Scientist: The target is a DUF3794 domain-containing protein from Clostridium, possibly a single domain of it: MINIYENLIEYSGVSEYIPKDISCYKEFNLESVINLSFDRPKMKEIIKTSIKPKINSTRIINTPTGKSLEGQELTGKKYIIEGQVNIRIDYLSETEDNKVHCTRYKQNFSSGIILHRNIVNNSILIPSIFIEQINAELLSNEQALVITTLLSTVEV

The starting nanobody, numbered sequentially along its chain, is: QVQLQESGGGLVQPGGSLRLSCAASGRTEGIILASWFRQAPGKEREFVATATLSGGSLFYADSVQGRFTVSRDNAKNTVYLQMNSLKPEDTAVYYCAIQEQISKITSRRYWGQGTQVTVSS

The two are predicted to dock like this:
Amino acid sequence: MINIYENLIEYSGVSEYIPKDISCYKEFNLESVINLSFDRPKMKEIIKTSIKPKINSTRIINTPTGKSLEGQELTGKKYIIEGQVNIRIDYLSETEDNKVHCTRYKQNFSSGIILHRNIVNNSILIPSIFIEQINAELLSNEQALVITTLLSTVEV
Amino acid sequence: QVQLQESGGGLVQPGGSLRLSCAASGRTEGIILASWFRQAPGKEREFVATATLSGGSLFYADSVQGRFTVSRDNAKNTVYLQMNSLKPEDTAVYYCAIQEQISKITSRRYWGQGTQVTVSS
Repeated sequence: MINIYENLIEYSGVSEYIPKDISCYKEFNLESVINLSFDRPKMKEIIKTSIKPKINSTRIINTPTGKSLEGQELTGKKYIIEGQVNIRIDYLSETEDNKVHCTRYKQNFSSGIILHRNIVNNSILIPSIFIEQINAELLSNEQALVITTLLSTVEV
Repeated sequence: QVQLQESGGGLVQPGGSLRLSCAASGRTEGIILASWFRQAPGKEREFVATATLSGGSLFYADSVQGRFTVSRDNAKNTVYLQMNSLKPEDTAVYYCAIQEQISKITSRRYWGQGTQVTVSS
């Protein structure tokens, strides 16, 4: 068995610490398909993927109570986080000079976190977004896939 | 280091099925992502499918969506590509690629040697 070649991919934005003992949270993957603009040099190799999350807005909504299809208790209240991840890909071009180029992409997301029943309207709620993992794949010389594992939390 | 061994290729008639295997050995505990690519003669290598080994994300090229399925056996460090409803256009050398997470901020990609799939009457 022989590997064709080894290459390293760097990531920036994975959270240094992931909180433990958070009762209100939701973990989810974002899949971002990033297409190069036609005037950008075509990609040969992804070198680094950098991701910064941003929360744009939050709100509490009322929902039906009961159990979800996955068996979670639906308490009648959810905390909605609307946000984005700003993605930068640094790549080697197919050109002979092997220069490093970059492209940027913004991926919006929405996360709904089930709240405890005892949350009242004037509670101070502190939202956070953590990045647990970043993966990138080159799909073609014009298209990349970035998978971001996000953890959304709300502290009460 | 990680070593990859692909198997399961061969000759099959149109409409048939094959299952490719990609077995990883060596330092395999950090493997987090597996992908399949293919390259037909005279063409550029093209993406086929990617899966996280946690199972949280699966992504397929449009040309294979609904016909190909990625699965895995984490205990054996093996990733599979089940190919159904094969067409002559699927003829190619199929490559497995994996990514090993070597730190929070770095992964390393490894490629297999390829296995030939031929779909013809």

Colleague: All structures and binding outcomes here are computational estimates, and none has been measured.

Scientist: What happens with L to K at position 58 in CDR2, plus S to D at position 107 in CDR3?

Colleague: That mutant underperforms the starting design in silico. Binder D107 keeps the serine's backbone pairing with target I9 and its contacts with Y11. K58 gives up a marginal contact with target E31, and neighboring S57 loses its hold on target N29 and I147. Either swap could be responsible.

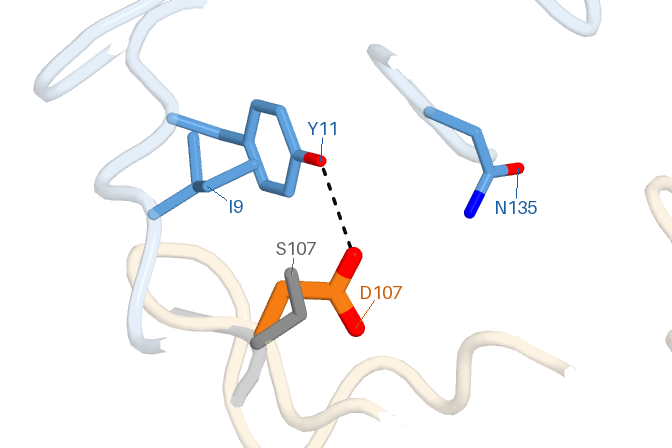
S to D at position 107 near target I9, Y11 and N135, with the old side chain gray, the new one orange and target residues blue. Here and below, any dashes link polar atoms that lie close in one sampled model; the discussion ignores those that don't recur across predictions.

Scientist: How about L to K at position 33 and S to T at position 35, both in CDR1?

Colleague: Predicted affinity is lower. K33 adds a salt bridge to target E137 and packs against N135, while T35 keeps the serine's hydrogen bond to E137. Those contacts look favorable and don't explain the decline.

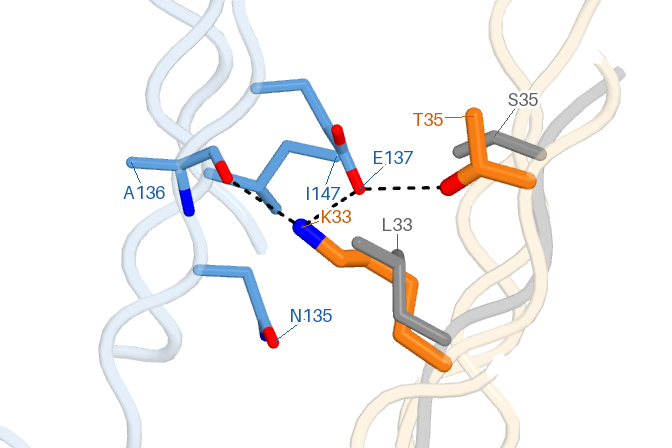
L to K at position 33 and S to T at position 35, with target N135, A136, E137 and I147.

Scientist: And L to F at position 58, with R to K at position 108 in CDR3?

Colleague: It performs about the same in silico, so the starting design remains the running best. K108 rests against target L8 as the arginine did, and F58 finds no lasting partner. Binder T52 gains a hydrogen bond to target E31 while S35 loses its bond to E137, changes that may offset each other.

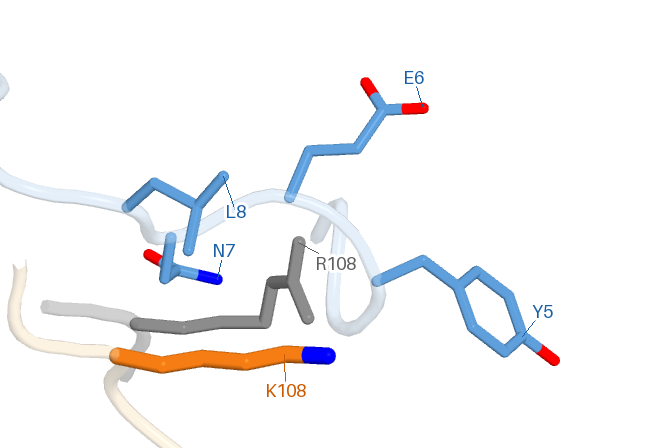
R to K at position 108, with target Y5, E6, N7 and L8.

Scientist: What does F to R at position 59 in CDR2 do alongside S to D at position 107?

Colleague: By the model, this mutant is less likely to bind. Binder F59 covered a hydrophobic patch of target V33, L139 and L145, which arginine abandons for a salt bridge with E31. D107 adds a hydrogen bond to target N135. Uncovering the patch is a plausible cost, though the aspartate appeared in an earlier setback too.

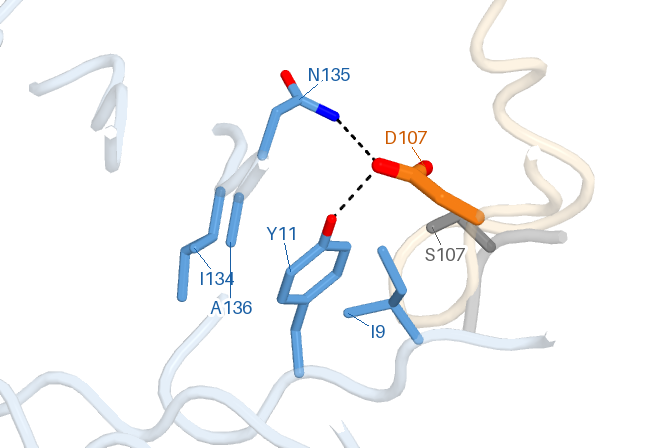
S to D at position 107, with target I9, Y11, I134, N135 and A136.

Scientist: Suppose we pair L to F at position 33 with R to I at position 109 in CDR3?

Colleague: Predicted affinity is essentially unchanged, and neither swap is kept. Where L33 touched only target E137, the ring also reaches N135, A136, L145 and I147. I109 preserves the backbone bond to target N7 but cannot form the arginine's salt bridge with E137. Extra packing may compensate for the lost charge pair.

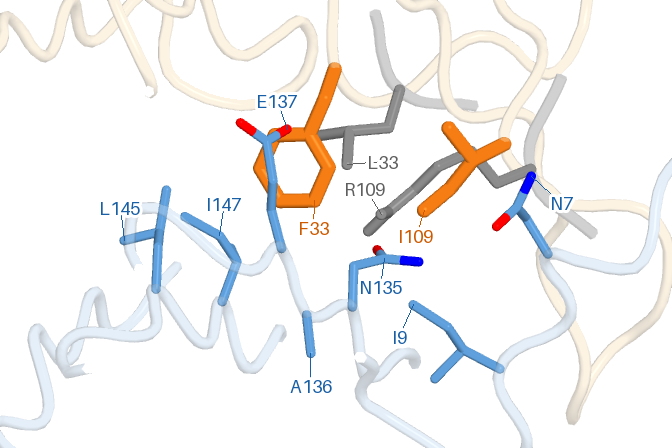
L to F at position 33 and R to I at position 109, with target N7, I9, N135, A136, E137, L145 and I147.

Scientist: What about T to E at position 50 in CDR2, and R to V at position 108?

Colleague: It underperforms badly in silico, and the model cannot place it on the target with confidence. Before the swaps, T50 lay against target L145 and R108 against L8. A glutamate beside hydrophobic L145 and acidic E137 could be unfavorable, but without a reliable structure that is conjecture.

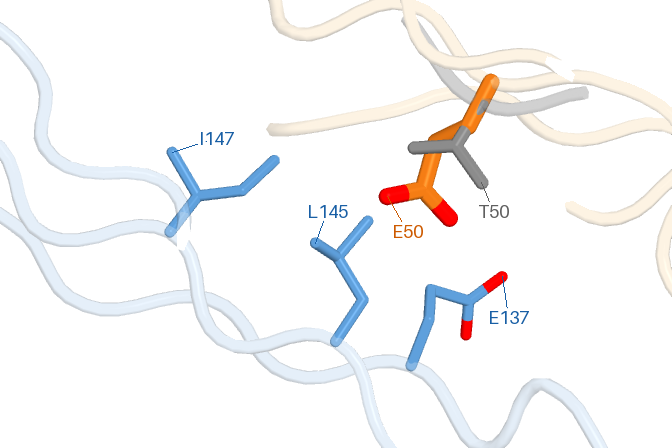
T to E at position 50, laid onto the earlier design's pose, with target E137, L145 and I147.

Scientist: How does L to P at position 33 fare with Y to D at position 110 in CDR3?

Colleague: The model rates it less likely to bind. P33 touches target N135 instead of E137, and neither residue at binder position 110 engages the target consistently. Proline removes a backbone hydrogen-bond donor and might strain CDR1, but the contacts say little about the cause.

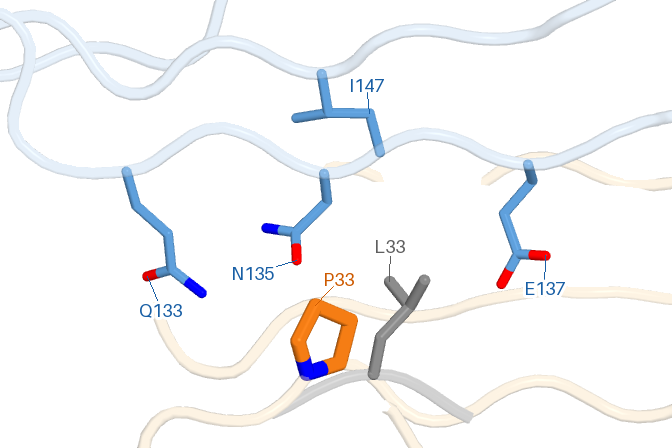
L to P at position 33, with target Q133, N135, E137 and I147.

Scientist: Take I to T at position 105 and S to T at position 107, both in CDR3. What then?

Colleague: This mutant outperforms the starting design in silico and becomes the running best. T105 retains the backbone bond to target Y11, and T107 retains the serine's contacts with I9 and Y11. Elsewhere, binder L33 picks up target N135 and framework F37 meets E137, while K104 slips off V14. Threonine favors extended strands and may steady this backbone pairing, although isoleucine favors them too and neither swap is tested alone.

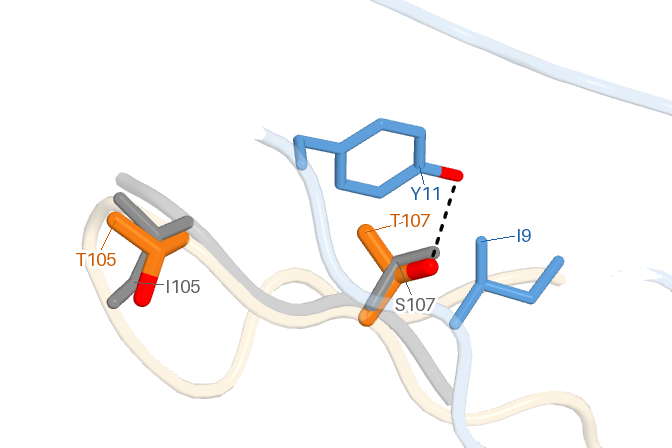
S to T at position 107 and I to T at position 105, with target I9 and Y11.

Scientist: With both threonines in place, what comes of L to Y at position 33 and R to F at position 108?

Colleague: Predicted affinity falls far below the running best. Y33 touches target N135 and E137, as the leucine did, and F108 keeps L8 while adding N7. The contacts don't account for so large a drop. Bulk at 33 is an incomplete explanation, since an earlier mutant tolerated phenylalanine there.

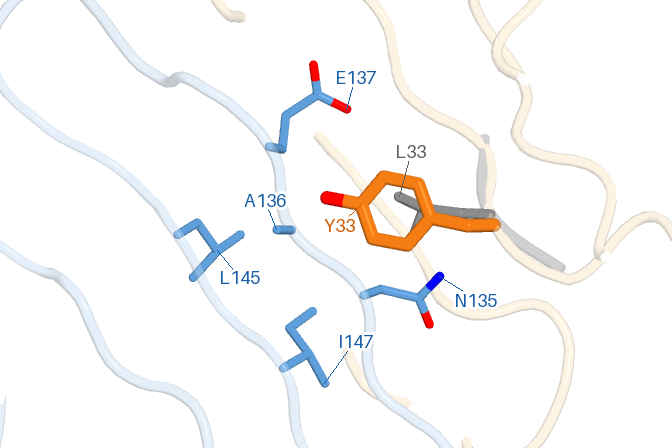
L to Y at position 33, with target N135, A136, E137, L145 and I147.

Scientist: And T to F at position 52 in CDR2, again with R to F at position 108?

Colleague: That underperforms in silico. F52 extends the threonine's contact with target I147 to Q133 and N135, but binder L33 loses N135 and S57 loses I147, so the ring may be displacing its neighbors. F108 still lies against target L8. Both mutants carrying it decline, which casts suspicion on it without isolating it.

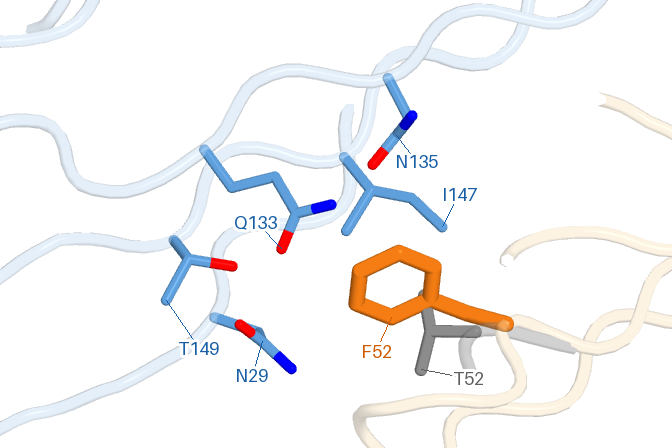
T to F at position 52, with target N29, Q133, N135, I147 and T149.

Scientist: What of G to Y at position 56 in CDR2, and K to N at position 104 in CDR3?

Colleague: Binding is less likely, by the model. The glycine's backbone hydrogen-bonded to target N29, which Y56 only grazes. K104 brushed target V14 and E16, whereas N104 has no stable contact. The CDR2 turn may need glycine's flexibility, and the lysine's charge may have suited acidic E16.

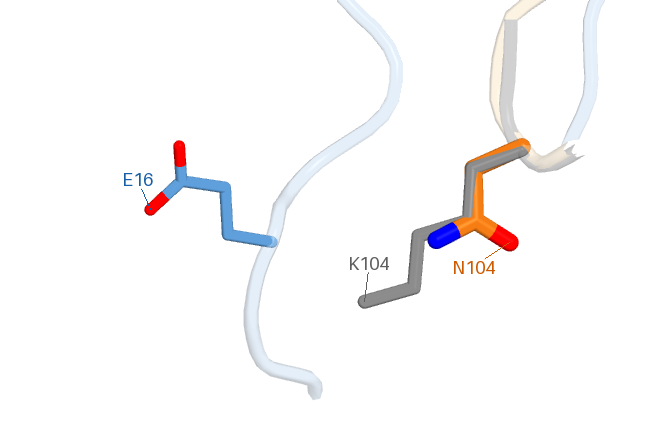
K to N at position 104, with target E16.

Scientist: How do I to L at position 32 in CDR1 and T to Y at position 50 turn out?

Colleague: They give lower predicted affinity. L32 loosens the isoleucine's contact with target Q133. Y50 presses against target E137, L145 and I147, where threonine made only light contact, but binder T52 loses I147 and S57 loses its hydrogen bond to E31. Perhaps the large ring crowds the rest of CDR2.

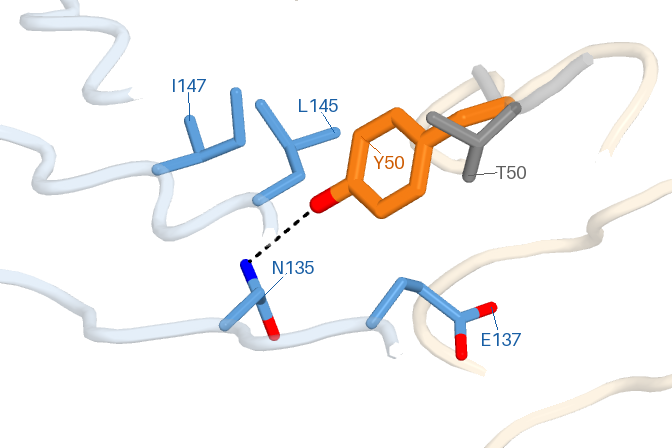
T to Y at position 50, with target N135, E137, L145 and I147.

Scientist: What about I to V at position 32, together with R to K at position 109?

Colleague: The model finds this mutant more likely to bind, making it the new running best. K109 preserves both the backbone bond to target N7 and the salt bridge with E137. V32 only skims target Q133 and N135, a lighter touch than the isoleucine's. Both swaps trim a side chain while keeping its character, but the contacts don't reveal why that helps or which matters.

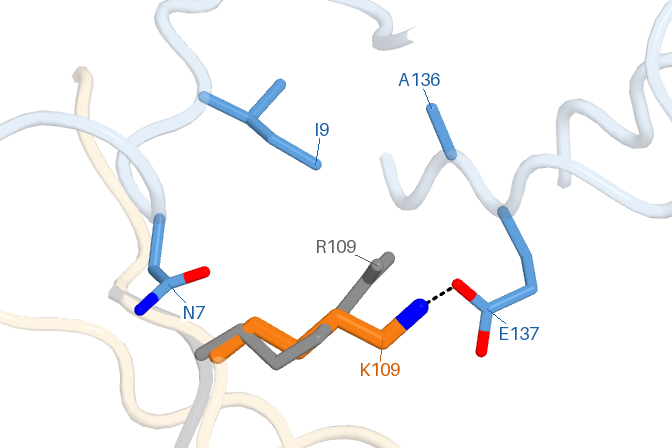
R to K at position 109, with target N7, I9, A136 and E137.

Scientist: Carrying those forward, what happens with L to F at position 33 and S to D at position 35?

Colleague: Predicted affinity is much lower. F33 keeps target N135 and adds I147, which binder S57 loses. D35 replaces the serine's hydrogen bond to target E137 with a negative charge close to that glutamate. Repulsion is the likely culprit, especially as F33 was tolerated with a different partner swap.

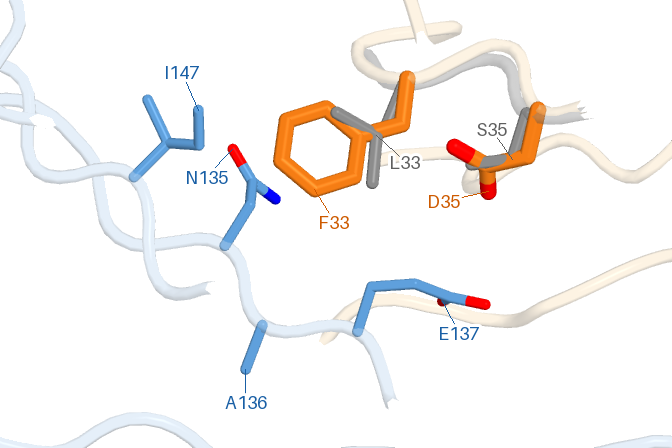
L to F at position 33 and S to D at position 35, with target N135, A136, E137 and I147.

Scientist: And V to H at position 32, with S to Y at position 35?

Colleague: It underperforms by a wide margin in silico. H32 gains a hydrogen bond to target Q133, but Y35 sits against E137 without the serine's hydrogen bond. Binder S57 also loses target I147, and F59 loses L145. Tyrosine may be too large here, though the histidine could contribute.

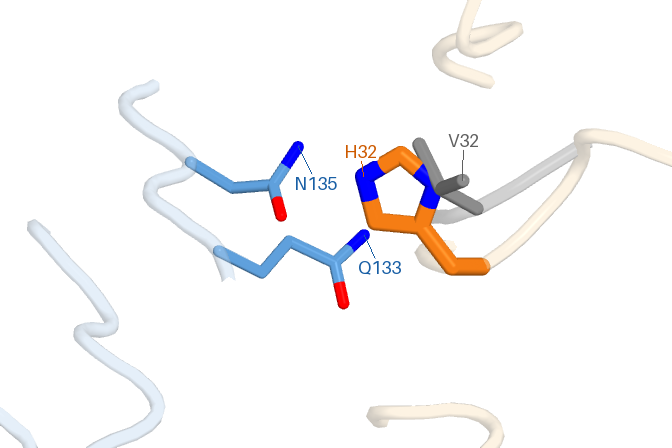
V to H at position 32, with target Q133 and N135.

Scientist: What do L to A at position 33 and L to M at position 58 give?

Colleague: A mutant less likely to bind, by the model. A33 hardly reaches target N135, which the leucine packed against, and M58 stays as marginal at E31 as before. Binder Q99 gains hydrogen bonds to target N135 and E137, but T107 loses its bond to Y11. Alanine may leave the space underfilled.

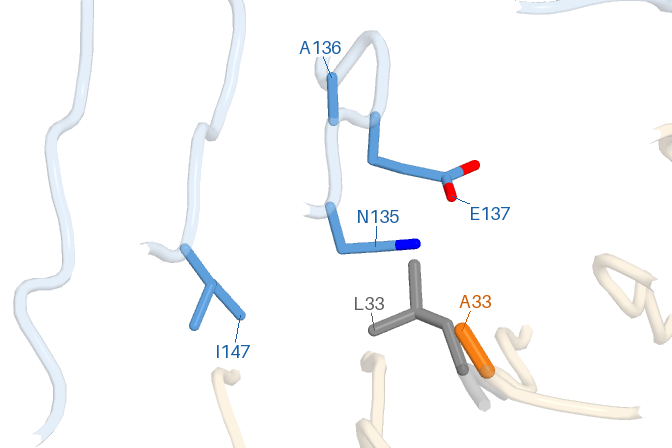
L to A at position 33, with target N135, A136, E137 and I147.

Scientist: Which design is best overall?

Colleague: The one combining I to V at position 32, I to T at position 105, S to T at position 107 and R to K at position 109. It far outperforms the starting design in silico, with a confidently modelled interface: QVQLQESGGGLVQPGGSLRLSCAASGRTEGIVLASWFRQAPGKEREFVATATLSGGSLFYADSVQGRFTVSRDNAKNTVYLQMNSLKPEDTAVYYCAIQEQISKTTTRKYWGQGTQVTVSS

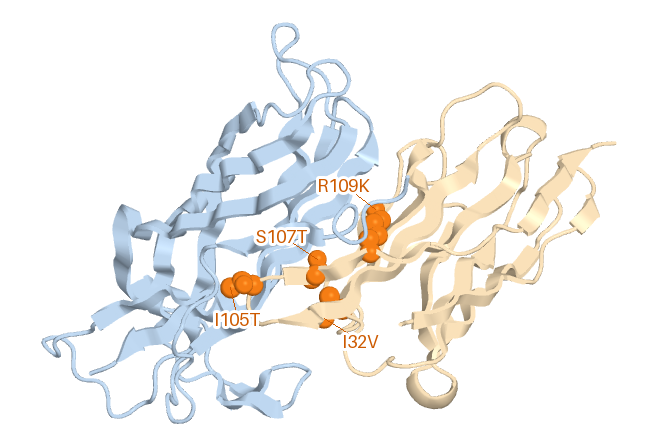
The final complex, with the target pale blue, the binder pale orange and side chains that differ from the start as orange spheres.

Scientist: So what does this target want from a binder?

Colleague: The predictions favor a CDR3 that pairs like a strand with the target, through backbone bonds from binder 105, 107 and 109 to target Y11, I9 and N7. Threonines suit 105 and 107 as a pair, and a long, basic side chain at 108 lies against target L8. Target E137 is best met by serine at binder 35 and a positive charge at 109, with lysine there and valine at 32 favored together.

They also favor hydrophobic cover, with binder F59 over target V33, L139 and L145, framework F47 on L139, and leucine at binder 33 against target N135. Small residues at binder 50, 52 and 57 seem to let CDR2 settle around target I147 and E31.

Because every swap came paired, the cautions are tentative: avoid acids at binder 35, 50 and 107, aromatic rings at 35, 50, 52 and 108, and giving up F59 or G56. Conservative swaps do best in these predictions, and extra contacts alone are a poor guide.